Biochemist: The target is an SCP2 domain-containing protein from Verrucomicrobiota: MNALETLIAEAATRRLGGAGRVTALTLGTEDVDVTVELDGQPAPVSFRAEGLRWSVQGGDFRLTFAAARCSLPWLHALLQAWAEKTGRTVTFPDELRFLPLKLRLRRAD

The starting antibody Fv is: VH: QVQLVQSGAEVKKPGSSVKVSCKASGYTFTDYPINWVRQAPGQGLEWMGRVLPSKGITDYAEKFKKRVTITADKSTSTAYMELSSLRSEDTAVYYCARRDYSPSRKEYWGQGTLVTVSS VL: EIVLTQSPDFQSVTPKEKVTITCSANSAVLDMYWYQQKPDQSPKLWVHGVDELASGVPSRFSGSGSGTDFTLTINSLEAEDAATYYCHHNQGGKWTFGGGTKVEIK

Modelled complex:
Amino acid sequence: MNALETLIAEAATRRLGGAGRVTALTLGTEDVDVTVELDGQPAPVSFRAEGLRWSVQGGDFRLTFAAARCSLPWLHALLQAWAEKTGRTVTFPDELRFLPLKLRLRRAD
Amino acid sequence: QVQLVQSGAEVKKPGSSVKVSCKASGYTFTDYPINWVRQAPGQGLEWMGRVLPSKGITDYAEKFKKRVTITADKSTSTAYMELSSLRSEDTAVYYCARRDYSPSRKEYWGQGTLVTVSS
Amino acid sequence: EIVLTQSPDFQSVTPKEKVTITCSANSAVLDMYWYQQKPDQSPKLWVHGVDELASGVPSRFSGSGSGTDFTLTINSLEAEDAATYYCHHNQGGKWTFGGGTKVEIK
């Protein structure tokens, strides 16, 4: 992992709240592949998001994705339901810490 | 409508360089990565690399990293792939492509550019 | 790095019969794309998300698989299906392709 990928992996691990740890992350210009060790799972769980774009609206940093997948079938199903409910969007208060992502990822129209 | 139009066929000598162009129209050129893929006669597809035109950010396949330079000219909406130190094994059709993640999943490919490397 | 191995390299199949194309990855992957390519044409996206047909692809095609093993199936081969098929994986923006499977009408 490069420095940016390491920072993202550490931040994502903190958001797991002790349920697991991100052990690998590969970031492209519009996709990401993540490996997670989750409590209660005998093997690592993989995630992939594609069609990633960023935008800033009303002081919020927004990430949108076209599709997301998970290697664990029941979690994949929950991921699909969550993606539908949220409109395939994740939102954060915009902060300078997102500048490296803004420079790496494709911007939304 | 989205269109990618590539430069014409070229014949090159070993040791020289080739620069293939890919002119985009019908969309906002700076917003989408352009990928380059080649195919030797009778062979499979090989990804060479990509450029994100808005930032000039590139990613190269390890096989080509030392010989390929991929660039974008925002003023002409044109991407370029330059391959140096050409060998006979570099004879191939070179494609540019824009992947689309919309629900329709339409991908846009250039028509291909044949580069022939011969002495 | 991910390496994709397709099998077979070539098939000659009687019309209306089933065609099965396999793609094996050297380690587990979440996703697989399939492309169709006819002579002197650019590749066309055929399947994405392992099993989702691209727009305009006939329902006789299906994709399946998980882990390291993926399959493209043509349930009843039509003459227009004679082409070379490539599996494709995208790992963090880096693209890889299988070696291709040429399908011909017997």
């Amino acid at each position: 992992m490069n420095a940016l990928e390491t920072l993202i992996a550490e931040a994502a691990t903190r958001r797991l709240g002790g349920a697991g740890r991100v052990t690998a992350l590969t970031l492209g210009t519009e996709d990401v592949d993540v490996t997670v060790e989750l409590d209660g799972q005998p093997a690592p769980v993989s995630f992939r998001a594609e069609g990633l774009r960023w935008s800033v609206q009303g002081g919020d940093f927004r990430l949108t994705f076209a599709a997301a997948r998970c290697s664990l079938p029941w979690l994949h199903a929950l991921l699909q339901a969550w993606a539908e409910k949220t409109g395939r969007t994740v939102t954060f208060p915009d902060e300078l810490r997102f500048l490296p992502l803004k420079l790496r990822l494709r911007r939304a129209d | 409508q989205v269109q990618l139009v590539q430069s014409g066929a070229e014949v090159k000598k070993p040791g020289s360089s080739v620069k293939v162009s890919c002119k985009a129209s019908g969309y906002t050129f700076t917003d989408y990565p352009i990928n380059w893929v080649r195919q030797a006669p009778g062979q499979g597809l090989e990804w060479m690399g990509r450029v994100l035109p808005s930032k000039g950010i590139t990613d190269y396949a390890e096989k080509f990293k030392k010989r390929v330079t991929i660039t974008a000219d925002k003023s002409t909406s044109t991407a370029y792939m330059e391959l140096s130190s050409l060998r006979s094994e570099d004879t191939a059709v070179y494609y540019c492509a824009r992947r689309d993640y919309s629900p329709s999943r339409k991908e846009y490919w250039g028509q291909g550019t044949l580069v022939t490397v011969s002495s | 790095e991910i390496v994709l191995t397709q099998s077979p390299d070539f098939q000659s199949v009687t019309p209306k019969e089933k065609v099965t194309i396999t793609c094996s990855a050297n380690s587990a992957v979440l996703d697989m794309y399939w492309y169709q390519q006819k002579p002197d044409q650019s590749p066309k996206l055929w399947v994405h998300g392992v099993d989702e047909l691209a727009s305009g692809v006939p329902s006789r095609f299906s994709g399946s698989g998980s882990g390291t093993d993926f399959t493209l199936t043509i349930n009843s081969l039509e003459a227009e299906d004679a082409a070379t098929y490539y599996c494709h994986h995208n790992q963090g923006g880096k693209w890889t392709f299988g070696g291709g499977t040429k399908v011909e009408i017997k």

Structural biologist: Every structure and binding outcome here is a prediction from a modeled interface, not a measurement.

Biochemist: Numbering sequentially along each chain, what does light G93Y in CDR-L3 do?

Structural biologist: It ranks far lower than the starting design, which remains our reference. The glycine's backbone hydrogen-bonds to target D31, whereas tyrosine leaves the complex without a reliable modeled arrangement. There may be little room for a side chain here.

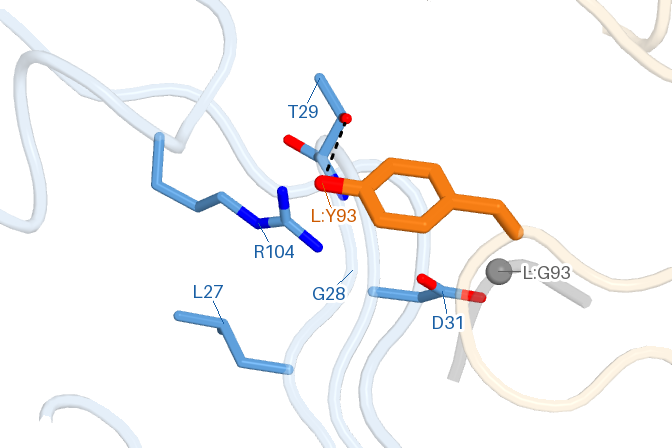
Light G93Y, with the old residue gray, the new one orange, and target residues including G28, D31 and R104 blue. Only one of the repeated predictions is pictured each time, with dashes for its possible hydrogen bonds; the discussion ignores those that don't recur across predictions.

Biochemist: What about light V50Y+Q91P, in CDR-L2 and CDR-L3?

Structural biologist: Predicted binding is improved, and this candidate becomes the reference. Before and after, light position 50 only grazes target R69, and position 91 stays peripheral near target D33. Elsewhere, light D31 gains a salt bridge to target R48 and heavy K55 meets target L103, while light L30 loses a backbone hydrogen bond. Proline may stiffen the loop, but neither change can be credited alone.

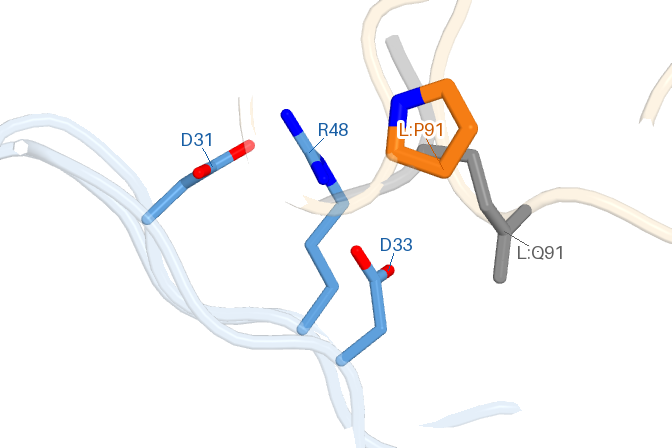
Light Q91P beside target D31, D33 and R48.

Biochemist: And light D31T in CDR-L1?

Structural biologist: It is superior by the score and is carried forward. Aspartate forms a salt bridge with target R48 but sits near the negative target E50. Threonine rests against both and hydrogen-bonds to each. Relieving the repulsion probably outweighs losing the salt bridge.

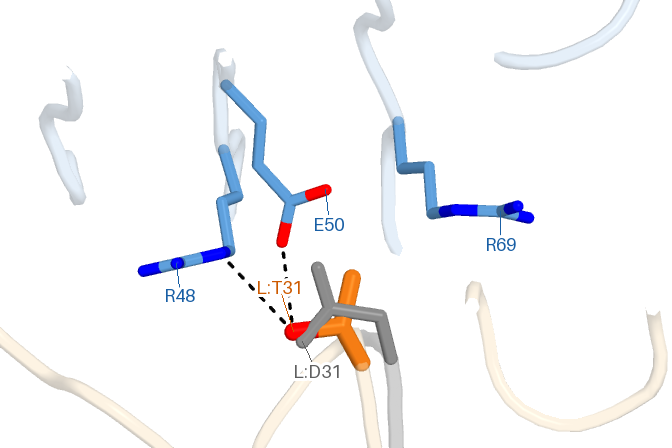
Light D31T with target R48, E50 and R69.

Biochemist: How does light G93R fare?

Structural biologist: Predicted binding is weaker, so glycine stays. Arginine reaches target E5 for a salt bridge, but gives up the backbone hydrogen bond to target D31 and brings positive charge near target R104. As with tyrosine, bulk seems to disturb a close backbone approach.

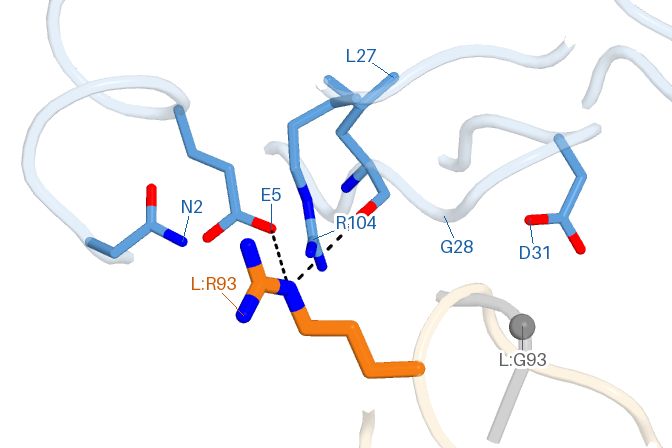
Light G93R near target E5, D31 and R104.

Biochemist: What happens with heavy P33Y + light T31R?

Structural biologist: The pair is predicted to be severely damaging. In the reference, the CDR-H1 proline lies against target E30, and the threonine bonds to target R48 and E50. The candidate has no dependable pose, so I cannot describe new contacts. Either larger side chain could crowd the interface.

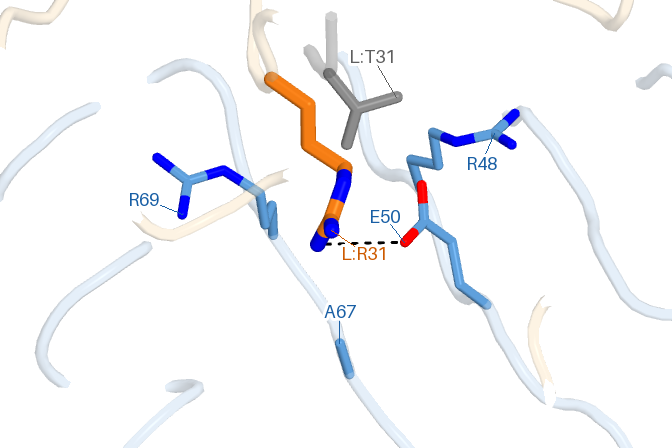
Light T31R beside target R48, E50 and R69.

Biochemist: And heavy Y32D + light G93Y?

Structural biologist: That ranks far below the reference. In CDR-H1, aspartate replaces tyrosine's hydrogen bond to target R106 with salt bridges to target R53 and R106. Light Y93, however, loses glycine's backbone bond and merely brushes target G28 and R104, while heavy D59 loses its salt bridge to target R104. Light G93Y is damaging alone, so the aspartate's own effect is unclear.

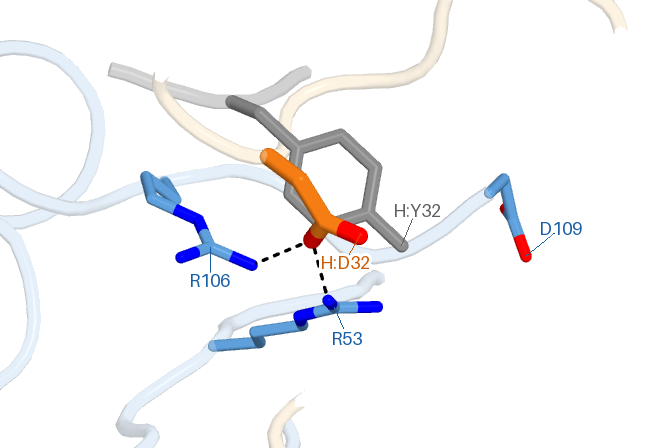
Heavy Y32D with target R53, R106 and D109.

Biochemist: What does light G49K do in CDR-L2?

Structural biologist: Predicted binding is sharply reduced. Glycine makes only marginal contact with target R69, and the lysine version cannot be placed with confidence. A long, positive side chain near that arginine plausibly brings both crowding and repulsion.

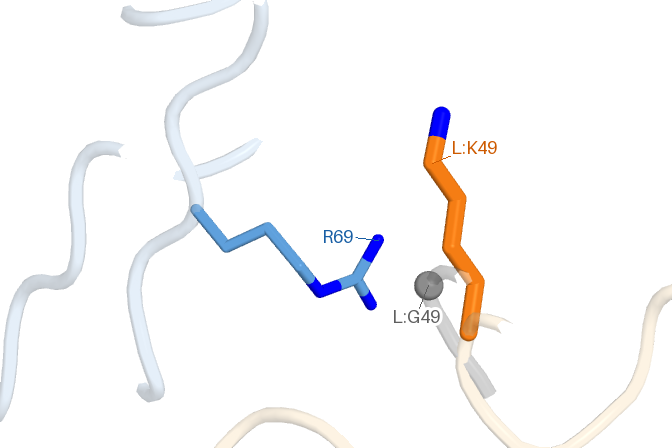
Light G49K near target R69.

Biochemist: How about light L30I in CDR-L1?

Structural biologist: It is inferior by the score. Leucine nestles against target S46, F47, R48, R69, C70 and S71. Isoleucine misses target C70, and neighboring light T31 loses its hydrogen bonds. Branching closer to the backbone probably fits this surface less well, despite similar hydrophobicity.

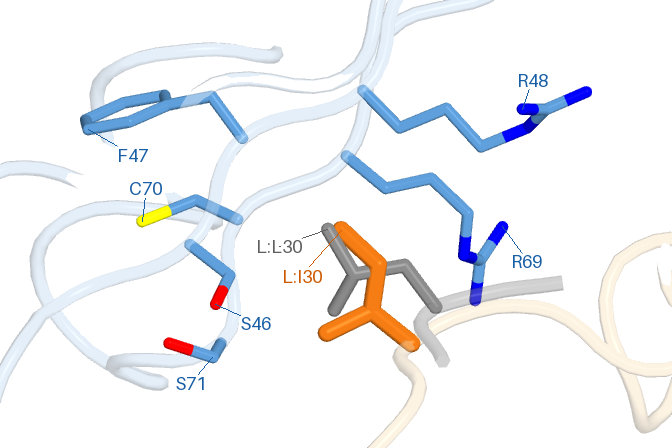
Light L30I against target S46 to R48 and R69 to S71.

Biochemist: What about heavy D31Y+Y101H, in CDR-H1 and CDR-H3?

Structural biologist: Predicted binding is much weaker. Heavy position 31 keeps its backbone bond to target R106 and exchanges charge repulsion with target D109 for packing, which looks harmless. At heavy position 101, histidine keeps tyrosine's contacts with target E30 and G51 but loses E50 and A66. That reduced coverage may matter, though the pair does not isolate it.

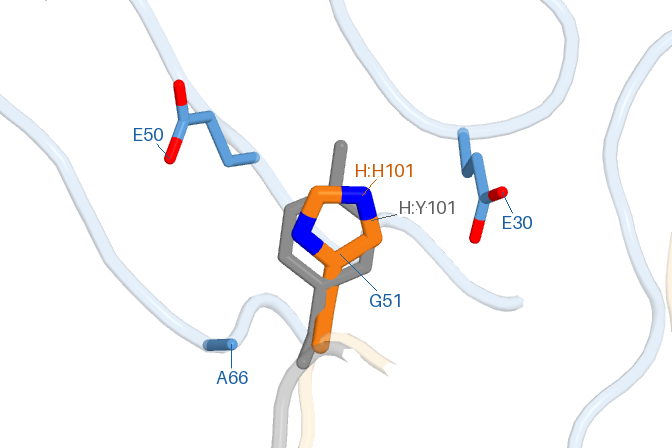
Heavy Y101H with target E30, E50, G51 and A66.

Biochemist: And light L30I+T31D?

Structural biologist: This candidate ranks far lower. Isoleucine again covers less than leucine, this time missing target S46. Aspartate trades threonine's hydrogen bonds for the salt bridge to target R48 and the repulsion from target E50. Both residues are also disfavored in the separate comparisons.

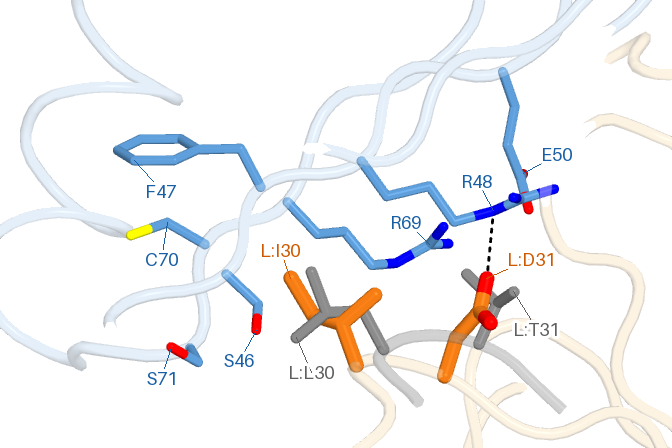
Light L30I+T31D near target S46, R48, E50 and R69.

Biochemist: What comes of heavy D59I in CDR-H2?

Structural biologist: It is predicted to be highly damaging. Aspartate pairs with target R104, while isoleucine finds no lasting contact, and heavy L52 also slips off target T29. A hydrocarbon side chain cannot complement the arginine's charge, which suggests that this salt bridge is an anchor.

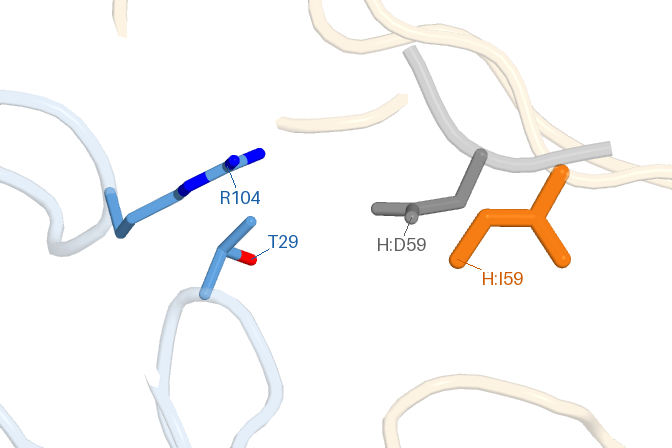
Heavy D59I beside target T29 and R104.

Biochemist: And heavy K55S, in the same loop?

Structural biologist: Predicted binding is much stronger, making this the new reference. Lysine simply leans on target L103; serine keeps that contact and hydrogen-bonds to its backbone. Heavy R50, L52 and I57 gain packing against target T29, L105 and L103 respectively, although heavy Y32 loses its hydrogen bond to target R106. The small polar residue appears to let CDR-H2 settle closer.

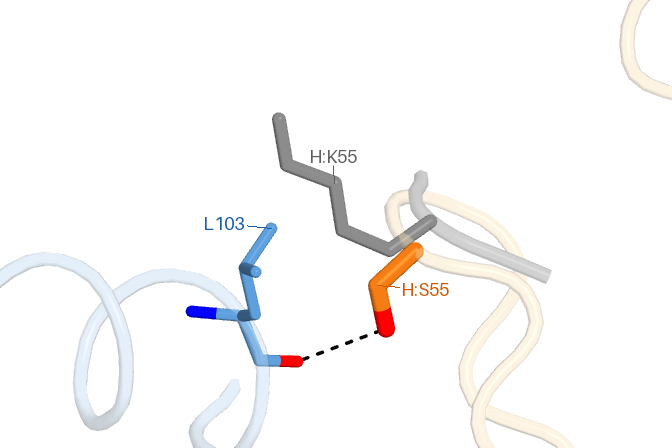
Heavy K55S with target L103.

Biochemist: How does heavy Y101V compare?

Structural biologist: It ranks lower, so tyrosine stays. Valine still touches target E30 and G51 but, like histidine, fails to reach target E50 and A66. Tyrosine's length seems useful for spanning this patch.

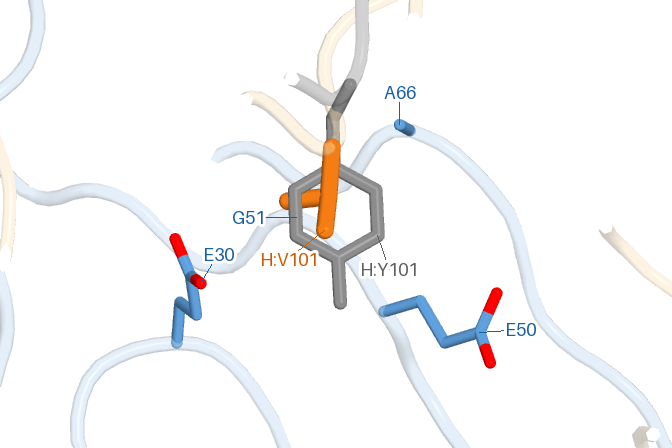
Heavy Y101V near target E30, E50, G51 and A66.

Biochemist: What about light T31W+P91H?

Structural biologist: Predicted binding is essentially unchanged, and the reference stands. Tryptophan replaces threonine's hydrogen bonds with packing against target R48 and R69. Histidine lies against target T26 and D33, where proline hardly engages, and heavy R105 gains a salt bridge to target E50. Gains and losses may cancel.

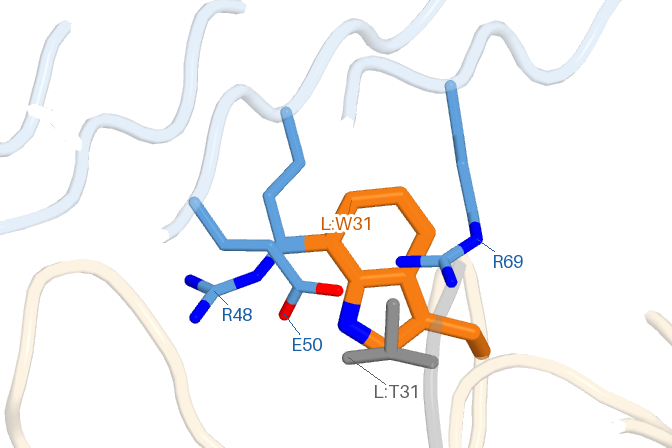
Light T31W with target R48, E50 and R69.

Biochemist: And light P91Y alone?

Structural biologist: It is predicted to be tolerated, ranking about level, and is not carried forward. Tyrosine turns proline's glancing contact into packing against target T26 and D33, and heavy R105 again pairs with target E50. Light T31 loses its hydrogen bonds, so those appear replaceable.

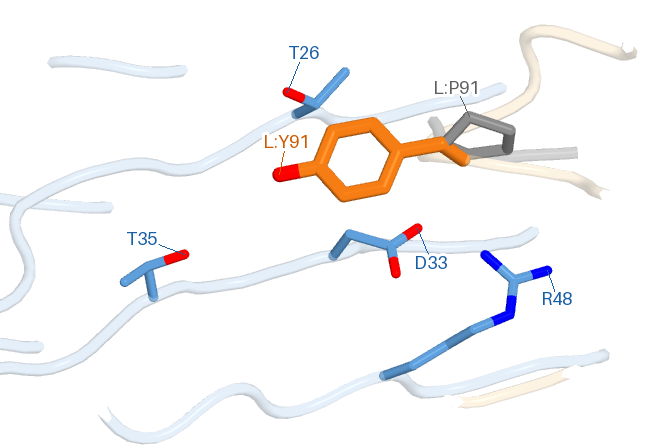
Light P91Y beside target T26, D33 and R48.

Biochemist: What does heavy S54Q + light N90Q do?

Structural biologist: The score is about the same, so the reference is kept. In CDR-H2, serine has no steady partner, whereas glutamine hydrogen-bonds to the backbone of target K102, L105 and R107. In CDR-L3, glutamine loses asparagine's side-chain bonds to target D31 and R48, keeping the backbone bond to R48. One change may offset the other, or both may matter little.

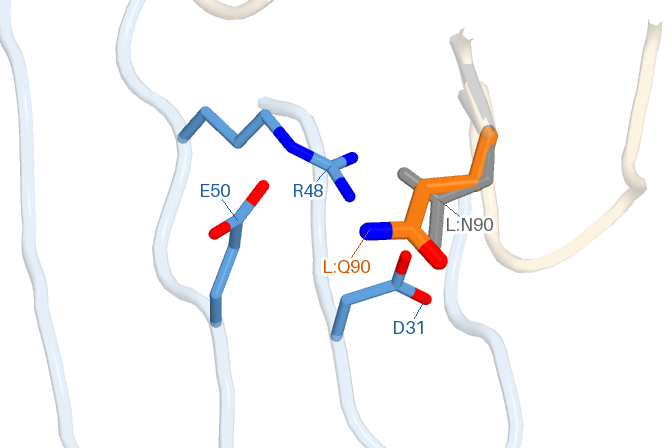
Light N90Q near target D31, R48 and E50.

Biochemist: And heavy L52Y in CDR-H2?

Structural biologist: It is far inferior by the score. Leucine fits among target T29, L105 and R106, while tyrosine yields no trustworthy pose. The rigid ring is probably too large for that space.

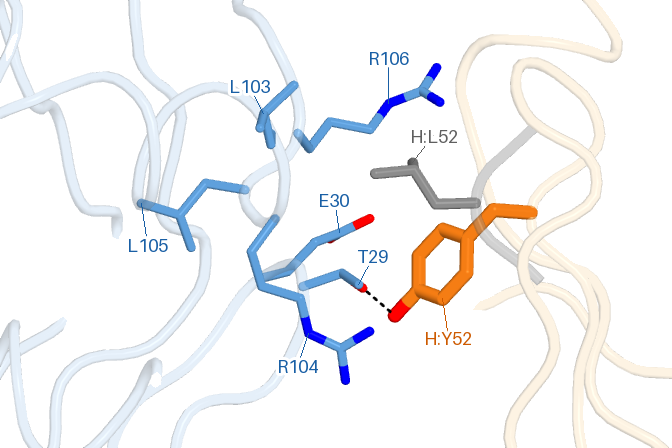
Heavy L52Y with target T29, L105 and R106.

Biochemist: Which design is best overall?

Structural biologist: The one carrying light D31T+V50Y+Q91P and heavy K55S. Its interface is confidently modeled, and its predicted binding is far stronger than the starting design's: VH: QVQLVQSGAEVKKPGSSVKVSCKASGYTFTDYPINWVRQAPGQGLEWMGRVLPSSGITDYAEKFKKRVTITADKSTSTAYMELSSLRSEDTAVYYCARRDYSPSRKEYWGQGTLVTVSS VL: EIVLTQSPDFQSVTPKEKVTITCSANSAVLTMYWYQQKPDQSPKLWVHGYDELASGVPSRFSGSGSGTDFTLTINSLEAEDAATYYCHHNPGGKWTFGGGTKVEIK

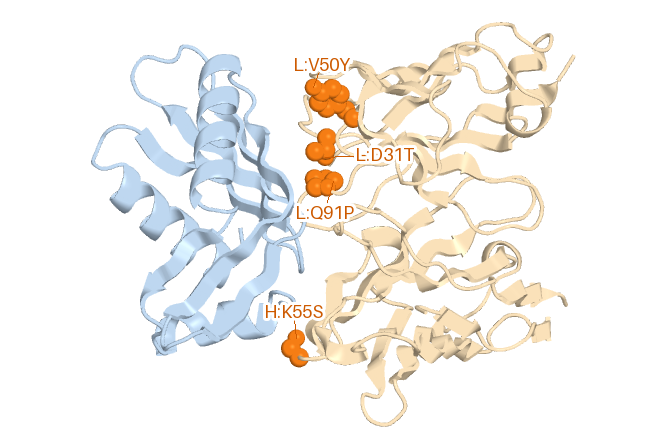
The whole final complex, with the target pale blue, the binder pale orange and side chains that differ from the start as orange spheres.

Biochemist: So what does this target want from a binder?

Structural biologist: On the heavy chain, the predictions favor a close-fitting CDR-H2 along target L103 to R106, with leucine at 52, a small hydrogen-bonding serine at 55 and aspartate at 59 opposite target R104. They also favor tyrosine at heavy 101 to span target E30, E50, G51 and A66.

On the light chain, they favor leucine at 30, glycine at 93 for backbone contact with target D31, and an uncharged residue such as threonine at 31, facing the oppositely charged target R48 and E50. Light Y50 and P91 are supported only as a pair, and position 91 also accepts a ring.

The predictions argue against added bulk at heavy 52 or light 49 and 93, a shorter side chain at heavy 101, and removing the acid at heavy 59. They also disfavor salt bridges that bring a like charge alongside, as with light D31 and light R93.